# Shaping a nanobody against a cyclase domain

Target, an adenylate/guanylate cyclase domain-containing protein from Synechococcales: LLSLLNRYFEGLAQAVIAEQGLLDKFIGDSLMAEFGLPRSRGEAAEALAAVRAAQAMQLSLERLNQELELAGQPPLRHGIGIHVGEVVAGNLGSSQRMEYTVIGSAVNIASRLEGLTRQFPDHSILISAELRQLLPPELVAVPLGSHNVKGWHVPLEVYGLG

Starting binder, a 120-residue nanobody: QVQLQESGGGSVQAGGSLRLSCVASGSISSLDQYDWYRQAPGKQRELVAGIKKSGSLIYGDFVKGRFTISRDNAKNTVYLQMDSLKPEDTAVYYCAATEDPIGGLYAAYWGHGTQVTVSS

Predicted starting complex, target first:
């Protein structure tokens, strides 16, 4: 099981790297990645890159679940949230420990979208309306309505991507 | 292996009440959370209510105080008391149970569902 989990996490990291994203850190037991840092290719290109990475992560989960099925184990799930917005990026810490990271409301919104996947079991990828507007119109996104999220004053319009 | 069996669905007039039950069996000691979901025709499955082993509760926004989730640990049973039912509540109701996540991954188990029909 541990070797299977390590291959799964390797797949997640490769999905981010292949789309030129920045693999950041865990927030709790969740992985965070950023697109458009340190330099942006444009908002639409970065939004599409983030979606492609998320879709590749779904493939990594599918491969894990195929192995689990062969071993007689129940399948596993994950959730992915994607949002676009302004962040503050830089090194934080003391002279003895510095970490490059991002902060801002967009990070919190992405985290809440990831958690919201638990409420929509038919979708493992949820995105905001702000991100949807940057994606090609032919990309299929299922509207899931407006949702109140903890710590945010305005209801969030949410879409599912499969 | 975990098995979940729902019961208590049926037809009721608007304004009426139903109580759904979900009995869990099998390797249930690792389960942390039980949920009720619903799916109306042509709609996505959505969370109705959830209850953790700790007693923590969550309700979907549409519930607005009309439904109450509870559990009986001695019977390994989770209940959904549904009051003030509306035609919009017509759906198949599913019991689900999950283990604690590890690295963002979690196992989920599903019942077969029970039909609730609310006529105007």
């Amino acid at each position: 099981l541990l070797s299977l989990l390590n291959r799964y996490f390797e797949g997640l990291a490769q999905a981010v790297i292949a789309e030129q994203g920045l693999l950041d850190k865990f927030i709790g037991d969740s992985l965070m990645a950023e697109f458009g840092l340190p330099r942006s290719r444009g908002e639409a290109a970065e939004a599409l890159a983030a979606v492609r990475a998320a879709q590749a992560m779904q493939l990594s989960l599918e491969r894990l679940n195929q192995e689990l099925e062969l071993a007689g184990q129940p399948p596993l799930r994950h959730g992915i949230g994607i949002h676009v917005g302004e962040v503050v990026a830089g090194n934080l810490g003391s002279s003895q420990r510095m970490e490059y990271t991002v902060i801002g409301s967009a990070v919190n919104i992405a985290s809440r979208l990831e958690g919201l996947t638990r409420q929509f079991p038919d979708h493992s990828i949820l995105i905001s309306a702000e991100l949807r507007q940057l994606l090609p119109p032919e990309l299929v996104a299922v509207p899931l309505g407006s949702h109140n999220v903890k710590g945010w004053h305005v209801p969030l319009e949410v879409y599912g991507l499969g | 292996q975990v098995q979940l069996q729902e019961s208590g669905g049926g037809s009721v007039q608007a304004g009426g009440s139903l109580r759904l039950s979900c009995v869990a069996s099998g390797s249930i000691s690792s389960l942390d959370q039980y949920d009720w979901y619903r799916q109306a025709p042509g709609k996505q499955r959505e969370l109705v209510a959830g209850i953790k082993k700790s007693g923590s509760l969550i309700y979907g926004d549409f519930v607005k105080g009309r439904f109450t989730i509870s559990r009986d640990n001695a019977k390994n049973t989770v209940y959904l008391q549904m009051d003030s039912l509306k035609p919009e509540d017509t759906a198949v109701y599913y019991c689900a149970a999950t283990e604690d996540p590890i690295g963002g991954l979690y196992a989920a188990y599903w019942g077969h569902g029970t039909q609730v029909t609310v006529s105007s």

The target site combines a largely hydrophobic patch (Leu1, Leu5, Tyr8, Phe9, Pro74, Leu76), the charged residues Asp29, Arg77 and Arg118, and a stretch from Gln119 to His123. The nanobody's CDR3 loop covers the patch and the charges, while its framework lies along that stretch. Numbering is sequential along each chain, without an antibody scheme.

All structures and outcomes here are computed from predicted complexes, not measured. Each step modifies the best design so far, the current lead, and substitutions are always in the binder.

## 1. p.Ala107Ile

The substitution p.Ala107Ile is predicted to improve binding. Alanine only grazes target Pro75 and Leu76, whereas isoleucine rests against Pro74 and Leu76, plausibly burying more nonpolar surface. Elsewhere, binder Ile102 meets target Leu5, and target Arg118 trades a hydrogen bond with binder Thr98 for a salt bridge with binder Asp100. This variant becomes the current lead.

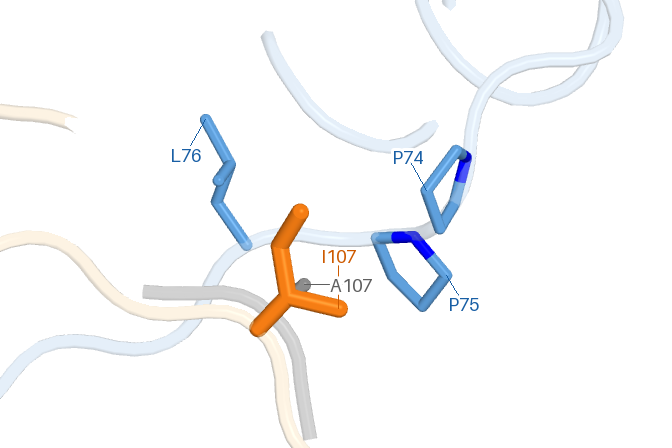
p.Ala107Ile beside target Pro74, Pro75 and Leu76, with the old side chain gray, the new one orange and target residues blue. Each close-up shows one of several predicted models, with close polar atoms joined by dashes; a bond that most other predictions lack is treated as absent in the text.

## 2. p.Gly103Arg and p.Leu105Gln

Much weaker binding is computed for p.Gly103Arg with p.Leu105Gln, and neither is kept. In the current lead, Gly103 skims target Phe9 and Asp29, and Leu105 nestles against target Tyr8, Leu76 and His78. The variant cannot be placed reliably on the target. A polar amide may suit the leucine's hydrophobic surroundings poorly, but the arginine could also be responsible.

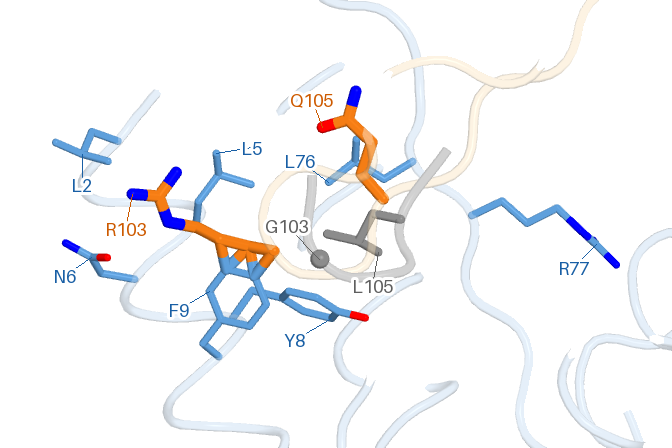
p.Gly103Arg and p.Leu105Gln near target Leu5, Tyr8, Phe9 and Leu76.

## 3. p.Ile102Val and p.Ile107Ala

The variant with p.Ile102Val and p.Ile107Ala is predicted to bind more weakly than the current lead, which stays. Val102 loses target Leu5 and merely brushes Asp29, while Ala107 gives up the packing against target Pro74 and Leu76. Binder Leu47 also loses its backbone hydrogen bond to target Gln119. The result agrees with step 1, although both shortened side chains may contribute.

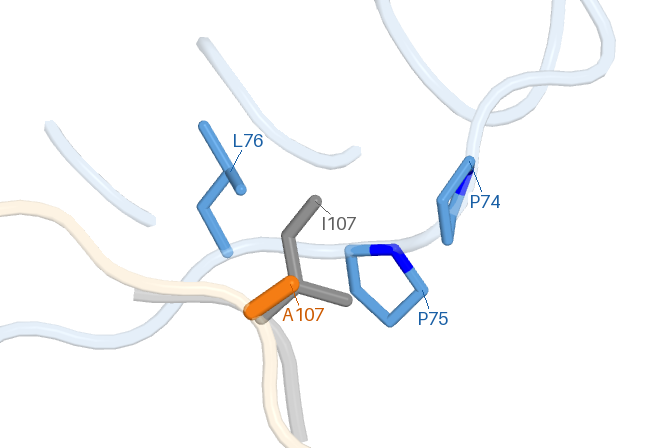
p.Ile107Ala beside target Pro74, Pro75 and Leu76.

## 4. p.Gly104Val and p.Leu105Ser

Combining p.Gly104Val and p.Leu105Ser gives a large predicted loss of affinity, so both are dropped. Val104 contacts target Tyr8, Phe26 and Ser30 in place of glycine's backbone hydrogen bond to target Asp29. Ser105 retains target Tyr8 but loses Leu76 and His78. Either a constrained backbone at 104 or lost hydrophobic bulk at 105 could account for the cost.

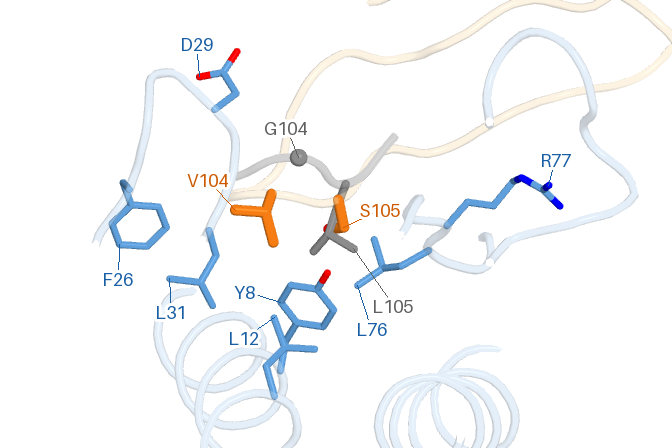
p.Gly104Val and p.Leu105Ser among target Tyr8, Phe26, Asp29 and Leu76.

## 5. p.Tyr106Phe

Should the binder carry p.Tyr106Phe, its affinity is expected to fall sharply, so tyrosine stays. Tyr106 lies against target Arg77, His78 and Arg118 and pairs its backbone with Arg77. With phenylalanine, no dependable binding arrangement emerges. Only a hydroxyl is removed, so that group seems to matter in this polar setting, though the current lead's contacts do not show why.

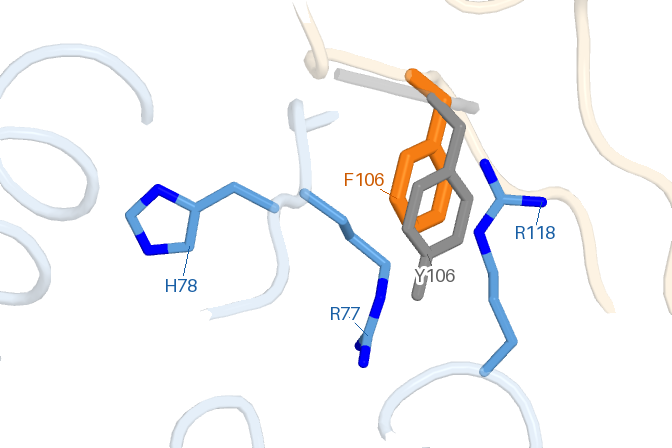
p.Tyr106Phe beside target Arg77, His78 and Arg118.

## 6. p.Leu105Met and p.Tyr106Arg

Together, p.Leu105Met and p.Tyr106Arg are predicted to impair binding severely, and neither is carried forward. The modelled complex is too uncertain to assign new contacts. Methionine replaces a branched side chain against target Tyr8 and Leu76 with a more flexible one, while arginine brings positive charge toward target Arg77 and Arg118. Repulsion is plausible but untested on its own.

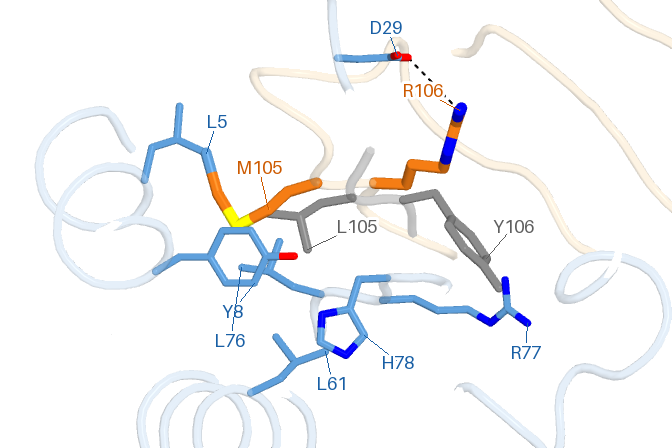
p.Leu105Met and p.Tyr106Arg near target Tyr8, Leu76, Arg77 and His78.

## 7. p.Pro101Leu and p.Gly103Gln

For p.Pro101Leu with p.Gly103Gln, the computed result is tighter binding. Proline hardly reaches target Leu76, but leucine packs against both Leu1 and Leu76. Gln103 rests on target Asp29 and hydrogen-bonds to it through the binder's backbone. Binder Ile102 adds target Phe9 and Asp29, although binder Ile107 loses target Leu76. Broader hydrophobic coverage and the new bond may both help, and the pair enters the current lead.

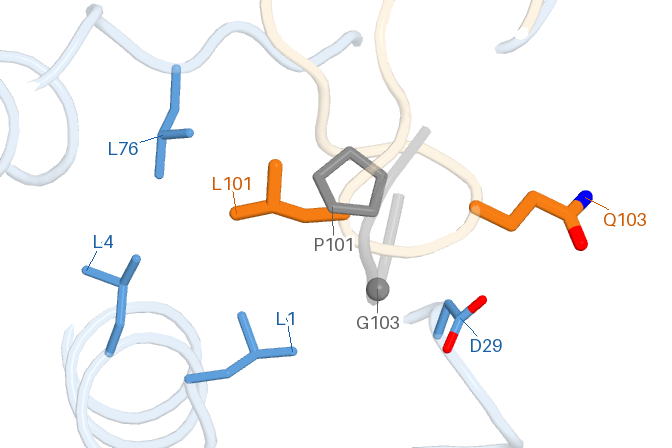
p.Pro101Leu and p.Gly103Gln with target Leu1, Leu4, Asp29 and Leu76.

## 8. p.Tyr109Arg

The p.Tyr109Arg variant is expected to bind about as well as the current lead and is not adopted. Both side chains make only glancing contact with target Pro74, which likely explains why exchanging a ring for a charge matters so little.

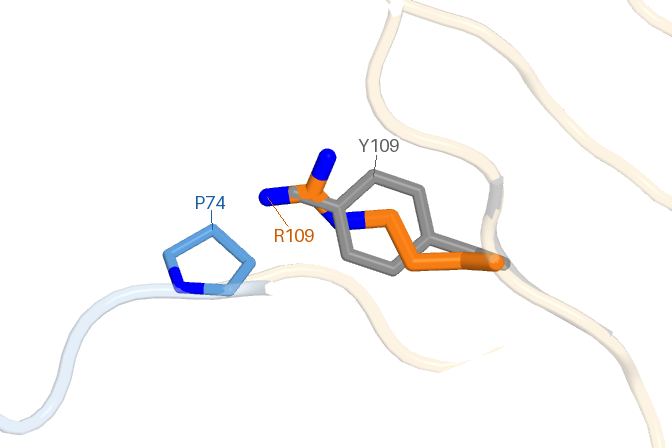
p.Tyr109Arg beside target Pro74.

## 9. p.Leu105Trp

With p.Leu105Trp, predicted affinity drops steeply, so leucine remains. Leucine sits against target Tyr8 and Leu76; tryptophan spreads over Leu5, Tyr8, Phe9 and His78 but leaves Leu76. New hydrogen bonds form elsewhere, yet binder Leu101 loses target Leu1, and binder Leu47 loses its backbone bond to target Gln119. The bulky ring appears to shift the binder, so touching more residues need not mean a better fit.

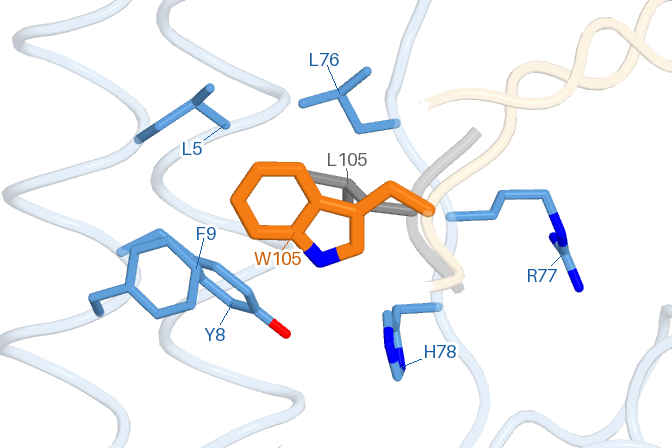
p.Leu105Trp among target Leu5, Tyr8, Phe9, Leu76 and His78.

## 10. p.Gly104Leu and p.Tyr106Glu

If the binder carries p.Gly104Leu and p.Tyr106Glu, its affinity is predicted to fall greatly, and both are discarded. Glycine lightly touches target residues including Gly79 and Glu114, whereas Leu104 lies against target Tyr8 and Phe26. Glu106 keeps the backbone bond to target Arg77 and forms salt bridges with Arg77 and Arg118. However, binder Asp100 loses its bridge to target Arg118, and binder Gln103 its bond to target Asp29. Complementary charges apparently cannot offset a disturbed loop or a missing ring.

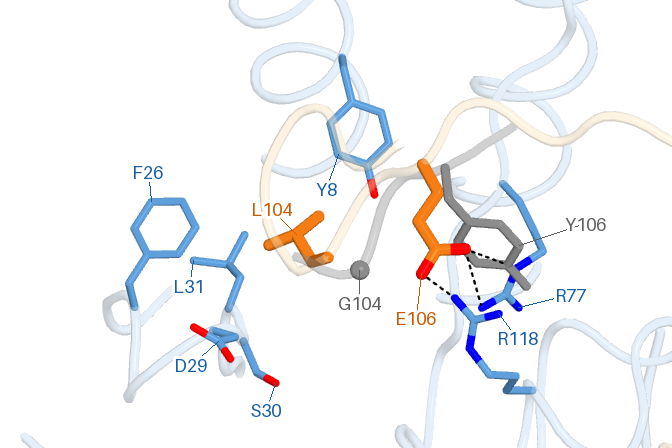
p.Gly104Leu and p.Tyr106Glu with target Tyr8, Phe26, Arg77 and Arg118.

## 11. p.Ile102Trp

The substitution p.Ile102Trp makes little difference to predicted binding, and isoleucine is retained. Of isoleucine's target partners, Leu5, Phe9 and Asp29, tryptophan keeps only Leu5. Binder Leu101 and Gln103 also lose contacts, while binder Tyr106 gains target His78. These changes do not readily explain the even outcome.

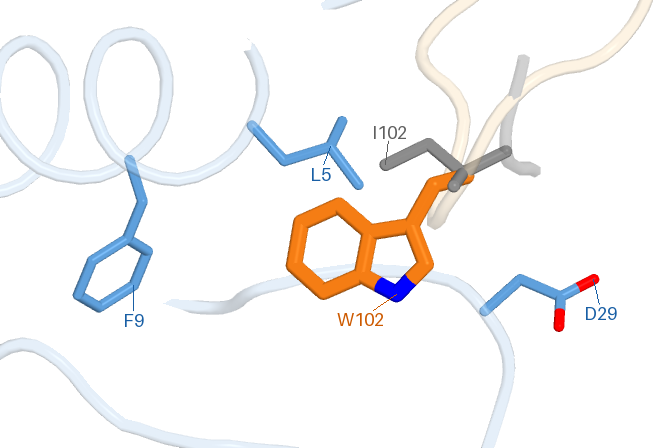
p.Ile102Trp near target Leu5, Phe9 and Asp29.

## 12. p.Ile58Glu and p.Asp100Glu

Stronger binding is computed for p.Ile58Glu with p.Asp100Glu. In CDR2, Ile58 scarcely meets target Gln119, whereas glutamate hydrogen-bonds to it. Glu100 preserves the salt bridge to target Arg118 with a longer side chain. The new bond or a more comfortable bridge could supply the gain, and both substitutions join the current lead.

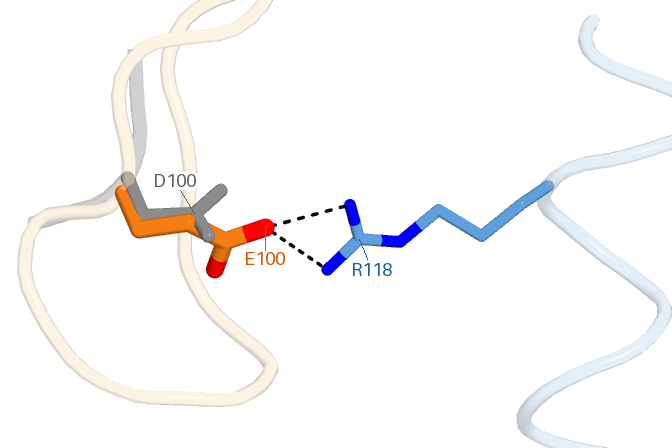
p.Asp100Glu beside target Arg118.

## 13. p.Ala108Val

The p.Ala108Val variant is expected to match the current lead in binding and is set aside. Valine, like alanine, only brushes target Arg77, suggesting a peripheral position. Binder Ile107 regains target Leu76 without evident benefit.

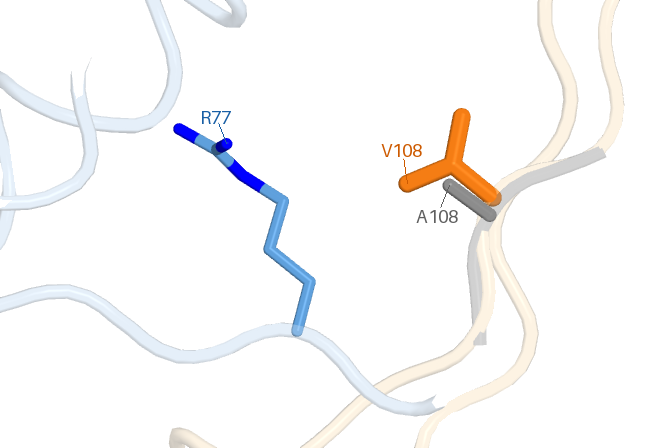
p.Ala108Val beside target Arg77.

## 14. p.Ile102Val and p.Ala108Val

Pairing p.Ile102Val with p.Ala108Val leaves predicted affinity roughly level, so the current lead stands. Val102 keeps target Leu5 but loses Phe9, while Val108 now leans on target Arg77. Valine seems tolerable at 102, which hints that the loss in step 3 comes from Ala107, though the surrounding loop differs.

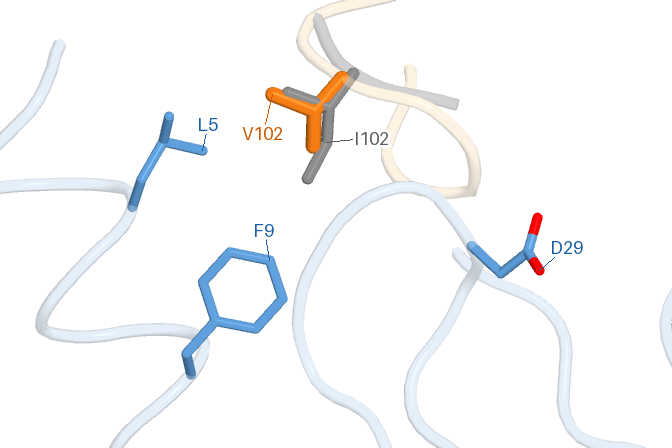
p.Ile102Val near target Leu5, Phe9 and Asp29.

## 15. p.Ile102Val and p.Tyr109Phe

Should the binder carry p.Ile102Val and p.Tyr109Phe, its affinity is expected to hold about steady, and neither is adopted. Val102 keeps target Leu5 and exchanges Phe9 for Asp29. Phe109, like tyrosine, just skims target Pro74, so this hydroxyl appears dispensable, unlike the one at binder position 106.

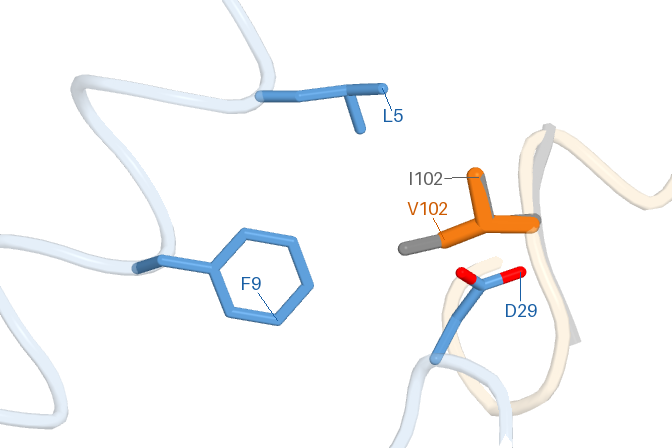
p.Ile102Val with target Leu5, Phe9 and Asp29.

## What the target wants from a binder

The best design comes from step 12 and carries p.Ile58Glu, p.Asp100Glu, p.Pro101Leu, p.Gly103Gln and p.Ala107Ile. It is predicted to bind far better than the starting nanobody, with a confidently modelled interface.

Its sequence: QVQLQESGGGSVQAGGSLRLSCVASGSISSLDQYDWYRQAPGKQRELVAGIKKSGSLEYGDFVKGRFTISRDNAKNTVYLQMDSLKPEDTAVYYCAATEELIQGLYIAYWGHGTQVTVSS

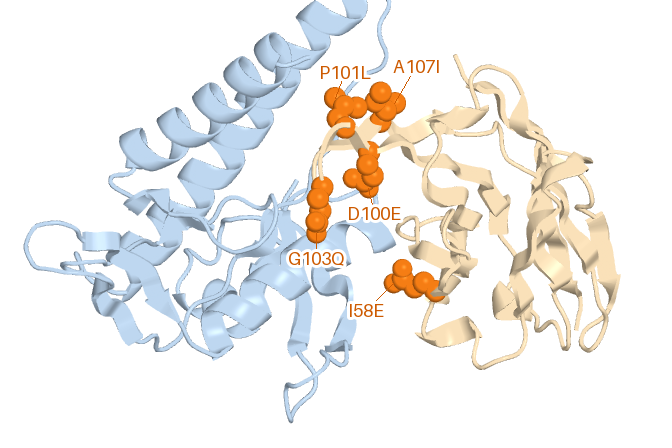
The whole final complex, with the target pale blue, the binder pale orange and side chains that differ from the start as orange spheres.

The predictions favor aliphatic binder side chains over the hydrophobic patch: Leu105 on target Tyr8 and Leu76, Ile107 on target Pro74, and Leu101 on target Leu1 and Leu76. They also favor binder Tyr106 against target Arg77, His78 and Arg118.

Polar partners complete the modelled interface, with binder Glu100 at target Arg118, Glu58 at target Gln119 and Gln103 at target Asp29. These three, like Leu101, are supported only by paired substitutions. The unchanged framework, including binder Tyr37, Gln44, Arg45, Leu47 and Trp110, holds target Arg118 through His123.

Binder position 102 accepts hydrophobic side chains of varied size against target Leu5, and positions 108 and 109 tolerate the changes tried. The predictions argue against disturbing binder Gly104, Leu105 and Tyr106. Every variant altering them fares far worse, although glycine is never replaced alone. Above all, they disfavor tryptophan at 105 and removing the hydroxyl at 106.